Shaping a nanobody against uracil-DNA glycosylase

A leucine in a loop near the C-terminus of a bacterial uracil-DNA glycosylase offers a binder two handles: a hydrophobic side chain to pack against and a backbone open to hydrogen bonding. Here a nanobody is varied against the site around it, each trial starting from the best design so far, the current lead. All structures and effects on binding are computed, and none has been tested by experiment.

Target sequence: MSLSCLAPTLNLVHPDWQPHLSTALLAHLDHRLSARLESGETVYPPNPDILRALYDTGPADVKVVILGQDPYHGAGEACGLAFAVRRGIRIPPSLRNIYRELEDSLDISLPAHGDLSAWSHQGVLLLNTVLTVAADQAASHRSLGWQTLTDQLVQAVSSAPGARVFLLWGKDAHAKRHLVDDRRHLVLCAPHPSPLSAWRGFLGCGHFRQANDWLAEQGRLPVNWALEE

Starting nanobody, numbered sequentially along the chain: QVQLVESGGGLVQAGGSLRLSCAASGFTSSINFMAWFRRAPGKEREFVAAIIVSTGETFYTDSVKGRFTISRDHAKNTVSLQMNSLRPEDTAVYYCAAAGKETDYLRDATYWGQGTRVTVSA

Here is the predicted structure of the unmutated complex.
């Protein structure tokens, strides 16, 4: 078991994910990631945060899935949760549009930080489909094999007992619809929240209200989308 | 811990209205949701309405939409259920329930009141 890059993050993953984490695939990813680090690449997020989206709940406890693409590539930004940044980091434009949609549709106020840990603790899976990136090089790890792993994680969530919601924003996320059993789950599609696309229908989509209505209809506790300062 | 006390039940004719109230006391800061359930004679307890305490979002079972309104008086730690256009099939014992964020299913709510009887005569 010599996963030099991934061992710290794997030690923190919620135990119920373990059957869905292929040893061979993890060894392959660790090897390729180690080679990038040995060649002098700076990689985000830090090694202990790579699987952060899997820390708080297991597959059956997931209520809502939000898919991201790859981590933020700027220093200090990526924290292991899709769209999120740590406190003290400027809220990125896509997250600002997510907050705008929440504030408008739920009539709530959101804080000046981008820490989404409270959503993760409630069963919101904030999962990037690619889990690492080289500093300042967007999408640079797209071909390392992460999507094979994260597709298996999405399938694990879809197959777990219970009904849940999948929020698929943008064309890359829409392409993942086939992984989800849409007879059991609510699947909601909209344009990506990036400023380049949000005006085309992300703003006004109502996804957070619709997700909560669906969860309540299934007898699940809806997500409290409010965040503390 | 949290204690829930319901009031406002009674006998009413079909087409009438009734207002139920639920007062919460104790460590209420841990409550994320408040809800109403009902149990009709010979049936299992079923969800009626819920409210997220911090956002004010409300949810209703289909059979009561447009007739029942759940609301919260934040200052008094109370939740009310205004029941209009009552029908004989609304006859049930109505229970107040509350849950924290860690609860996954509304039916598994942590705190329950003792219930208040509502009878709707034809």

In the starting model, the binder's CDR3 forms backbone hydrogen bonds from D104 to target L221 and from L106 to target G219. Binder F33, in CDR1, also rests on target L221, while binder N32 and S54 hydrogen-bond to target N224. From CDR2, E57 and F59 reach the target's helical residues between R209 and A216.

The first trial is Y105->H, which is predicted to be severely detrimental to binding. The CDR3 tyrosine lies against target R220, whereas the histidine variant cannot be placed reliably on the target. The smaller, more polar ring may be a poorer surface for the long arginine side chain.

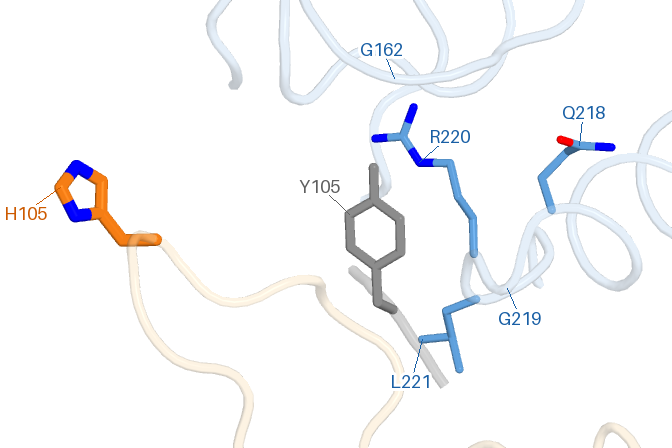
Y105->H, old side chain gray and new orange, overlaid on the lead's pose with target G219, R220 and L221 in blue. Throughout, dashed lines are the polar contacts of just the one model drawn; a bond that most other predictions lack is treated as absent in the text.

The K101->N variant is set against the current lead, and its predicted binding is far inferior. The lysine, in CDR3, packs against target Q122; with asparagine, the model finds no convincing pose. A shorter side chain plausibly fails to span the gap.

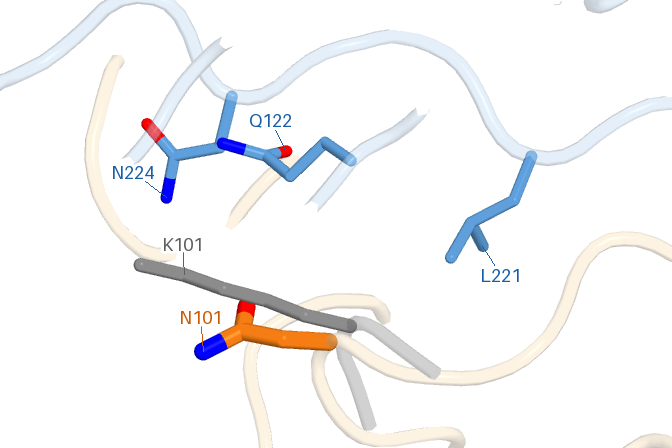
K101->N overlaid on the lead's pose, with target Q122, L221 and N224.

Together, S54->G and Y105->L leave the nanobody a weaker predicted binder. Glycine lacks the hydroxyl that CDR2 offers to target N224, and leucine replaces the aromatic ring beside target R220. Either loss could matter, and the variant's placement is too uncertain to reveal new contacts.

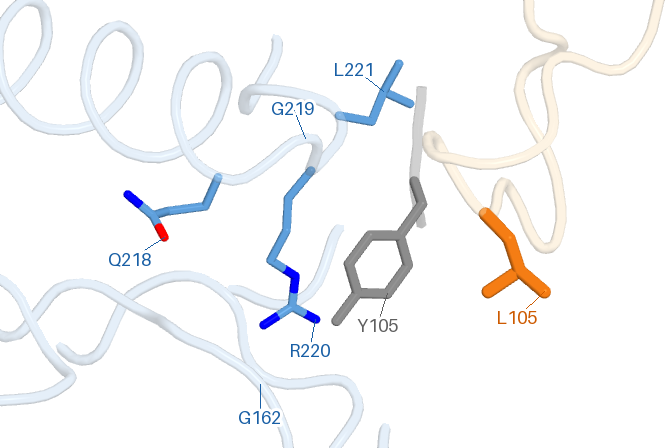
Y105->L overlaid on the lead's pose, with target G219, R220 and L221.

Predicted affinity following K101->Y and D104->R turns out higher. Binder D104 forms a salt bridge with target R220 but sits near the like charge of target D61. Arginine instead packs and pairs with D61, keeping the backbone hydrogen bond to target L221, while tyrosine takes over the contact with target Q122. Turning repulsion into attraction probably helps, although this trial cannot separate the mutations. Binder E57 loses a salt bridge to target R209, and binder L106 its packing against target R220. Both mutations carry forward.

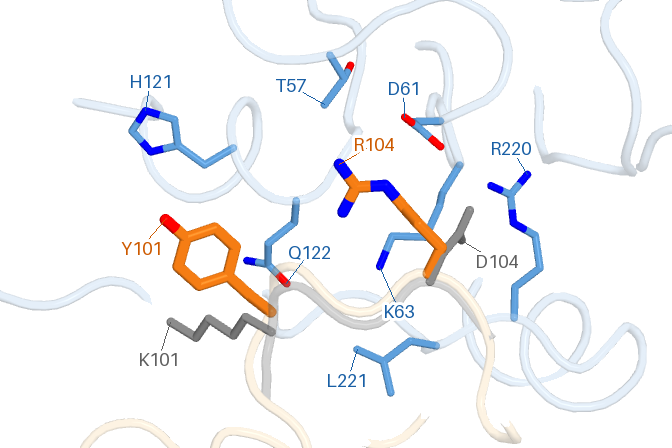
D104->R and K101->Y with target D61, Q122, R220 and L221.

For modeled binding, the combination of F33->Y and Y105->A is strongly detrimental. In the current lead, F33 covers target L221 and P222, and Y105 meets target R220. The variant, which has no dependable pose, adds a hydroxyl at a hydrophobic contact and removes the ring at 105; either may be costly.

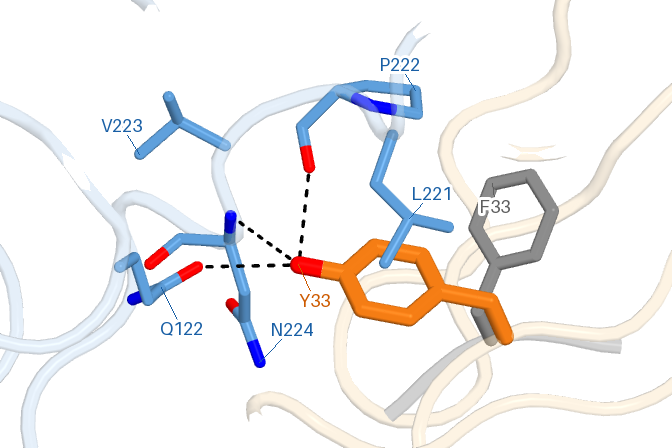
F33->Y with target L221, P222 and N224.

Compared with the current lead, a variant carrying F33->Y and G100->S shows far inferior predicted binding. Binder G100 only grazes target L221, but glycine may allow a CDR3 shape that serine disfavors. The tyrosine hydroxyl is again a suspect, though with two mutations and no reliable pose the cause stays open.

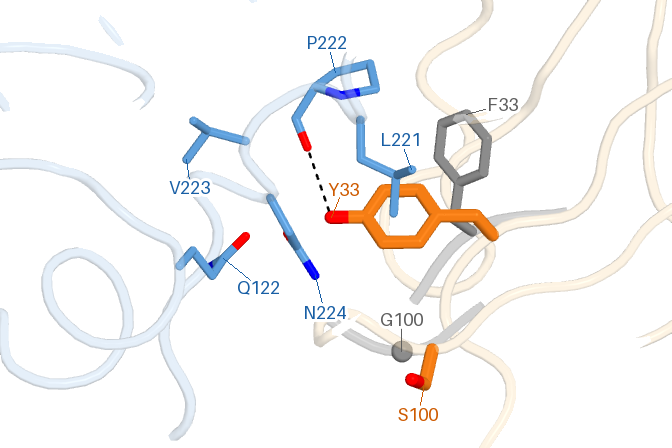
F33->Y and G100->S with target Q122, L221 and P222.

Pairing N32->G with R104->D gives a binder expected to be much weaker. Binder N32 only brushes target N224 in this lead, while R104 is salt-bridged to target D61. The variant's position is unresolved, but returning a negative charge to the neighborhood of D61 is a reasonable explanation. Glycine might also loosen CDR1.

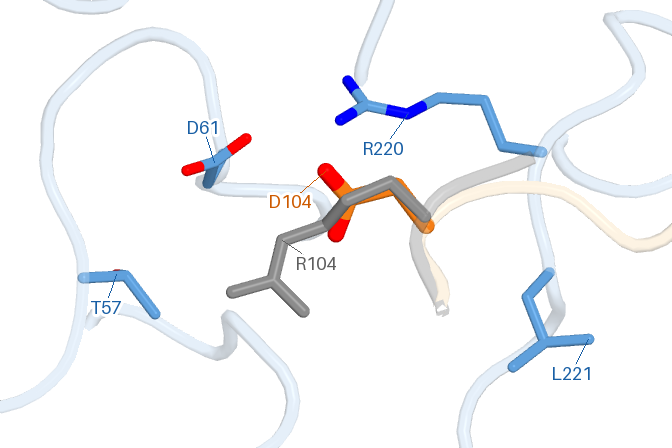
R104->D overlaid on the lead's pose, with target D61, R220 and L221.

After T55->S and R104->L, computed affinity is far lower. Binder T55 packs against target I108, and serine has one methyl group less to offer. Leucine cannot replace the arginine's charge pairing with target D61. No trustworthy pose emerges, so both remain possible causes.

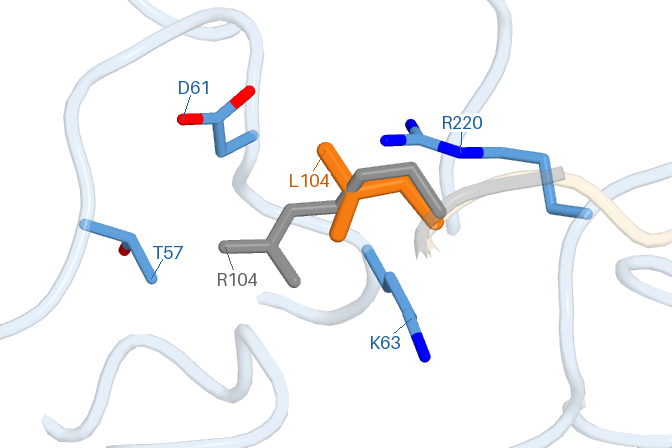
R104->L with target T57, D61, K63 and R220.

The mutation F59->H is predicted to be highly detrimental. This CDR2 phenylalanine nestles against target N212, D213 and A216 in a helix and P222 in the loop, and with histidine the complex is no longer well defined. The spot appears to need a hydrophobic ring, despite its polar neighbors.

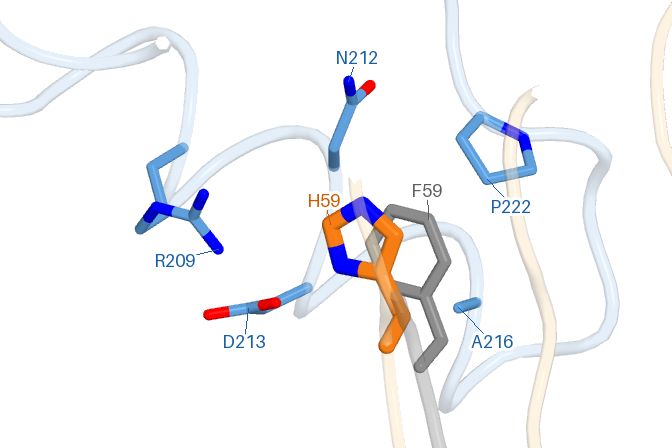
F59->H with target N212, D213, A216 and P222.

Set against the current lead, the E102->R variant has superior predicted binding. Neither side chain at this CDR3 position makes a lasting contact with the target, so contacts do not explain the gain. R102 carries forward.

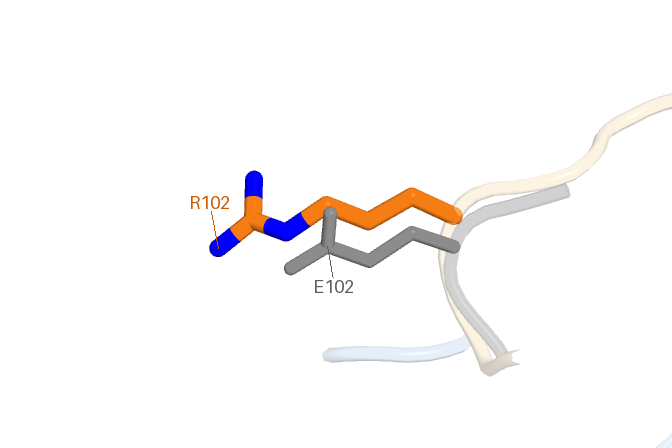
E102->R, with no target residue near enough to be drawn.

F33->L leaves the nanobody a stronger binder in the model. Leucine touches target L221 and P222 just as phenylalanine does, and new packing appears between binder Y101 and target N224 and between binder T103 and target L221. The smaller hydrophobic group may let CDR3 settle closer. L33 joins the lead.

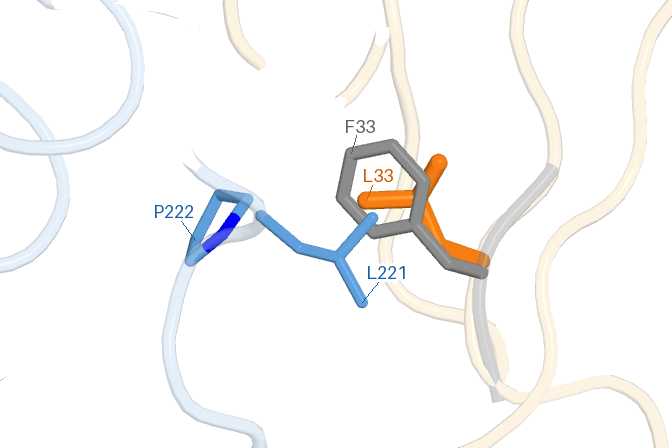
F33->L with target L221 and P222.

With A99->F and T110->D, predicted affinity turns out higher. Both alanine and phenylalanine at 99 contact target L221, and the ring presumably covers more of it. Position 110, also in CDR3, has no steady partner on the target before or after. Binder E57 regains its salt bridge to target R209, while binder T55 and T103 lose contact with target A226 and L221, respectively. Both mutations are kept, their separate contributions unknown.

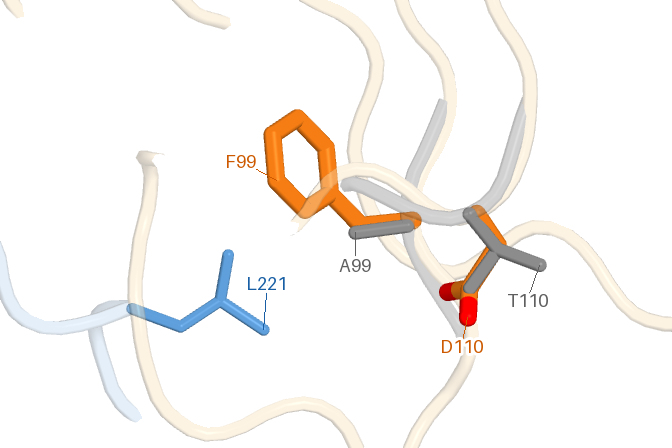
A99->F and T110->D with target L221.

For predicted binding, N32->D together with R104->L is very detrimental. Aspartate keeps the hydrogen bond to target N224 and adds packing there. Leucine retains the contact with target D61 and the backbone bond to target L221, but lacks the arginine's charge and its hydrogen bond to the backbone of target H121. Binder Y101 gains packing against target H121 and Q122, while binder I52 leaves target P222 and binder E57 loses its salt bridge. An uncharged residue beside the acidic D61 may be the problem, but the new aspartate could contribute.

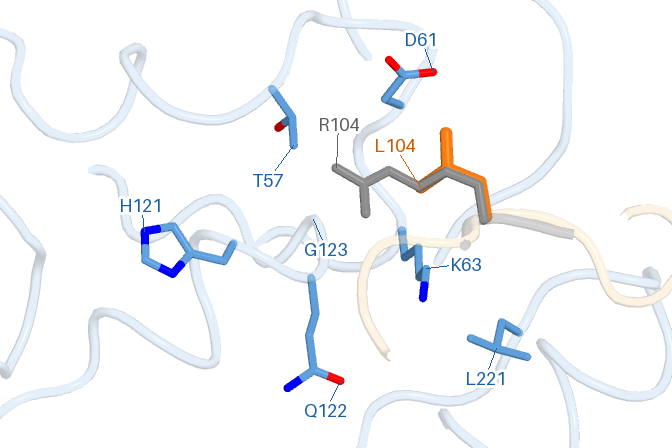
R104->L with target D61, H121 and L221.

The Y101->K variant is indistinguishable from the current lead in predicted binding. Tyrosine here only skims target Q122 and N224, and lysine packs against Q122. Their equivalence suggests that D104->R supplied the earlier joint gain, although the background has since changed. The lead keeps Y101.

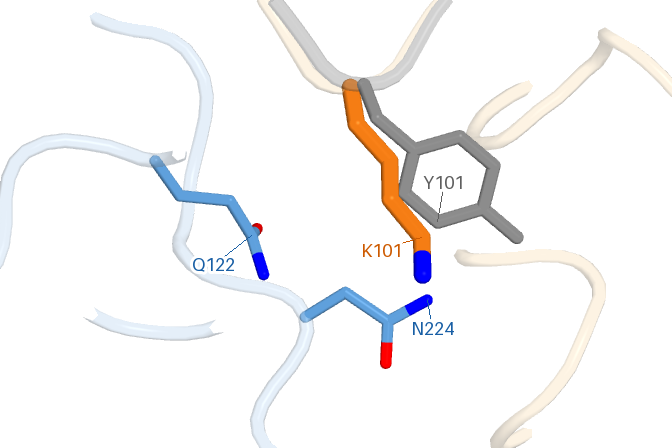
Y101->K with target Q122 and N224.

Combining S54->Y with R104->L leaves a much weaker predicted binder. Tyrosine packs against target N224 in place of the serine's hydrogen bond. Leucine again touches target D61 but loses the bond to target H121, and the salt bridge from binder E57 to target R209 disappears. Packing seems a poor substitute for these polar interactions. Every variant with R104->L fares badly, though none tests it alone.

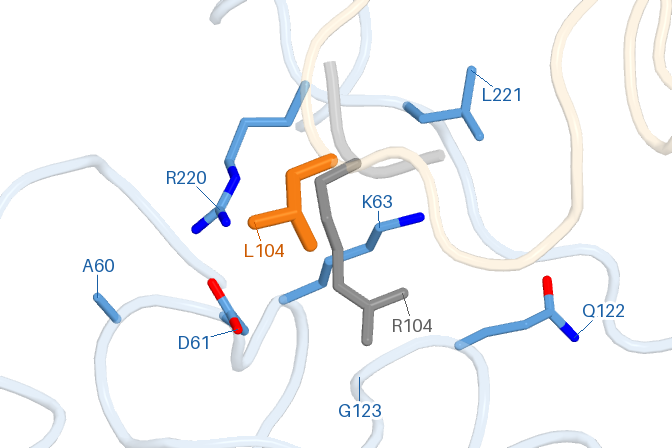
R104->L with target D61, K63, Q122 and L221.

The best design carries F33->L, A99->F, K101->Y, E102->R, D104->R and T110->D, and is predicted to bind far better than the start, with a confidently modeled interface.

Final sequence: QVQLVESGGGLVQAGGSLRLSCAASGFTSSINLMAWFRRAPGKEREFVAAIIVSTGETFYTDSVKGRFTISRDHAKNTVSLQMNSLRPEDTAVYYCAAFGYRTRYLRDADYWGQGTRVTVSA

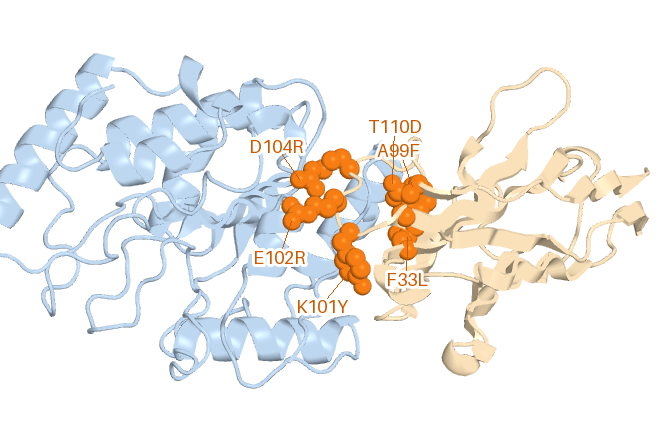
The final complex, target pale blue and binder pale orange, with side chains that differ from the start as orange spheres.

The predictions favor a binder that surrounds target L221 with hydrophobic side chains, here L33, F99 and L106, while its CDR3 backbone hydrogen-bonds to target G219 and L221. They favor arginine at binder position 104, facing target D61 and H121, phenylalanine at 59 between helix and loop, and tyrosine at 105 against target R220. The best design also keeps small polar residues at 32 and 54 for target N224 and glutamate at 57 for target R209. Binder position 101 accepts lysine or tyrosine, and 102 prefers arginine to glutamate for reasons the contacts do not show.

The clearest things to avoid in the binder are histidine at 59 or 105 and asparagine at 101. On the weaker evidence of paired mutations, the predictions also disfavor aspartate or leucine at 104, tyrosine at 33, and loss of the aromatic ring at 105.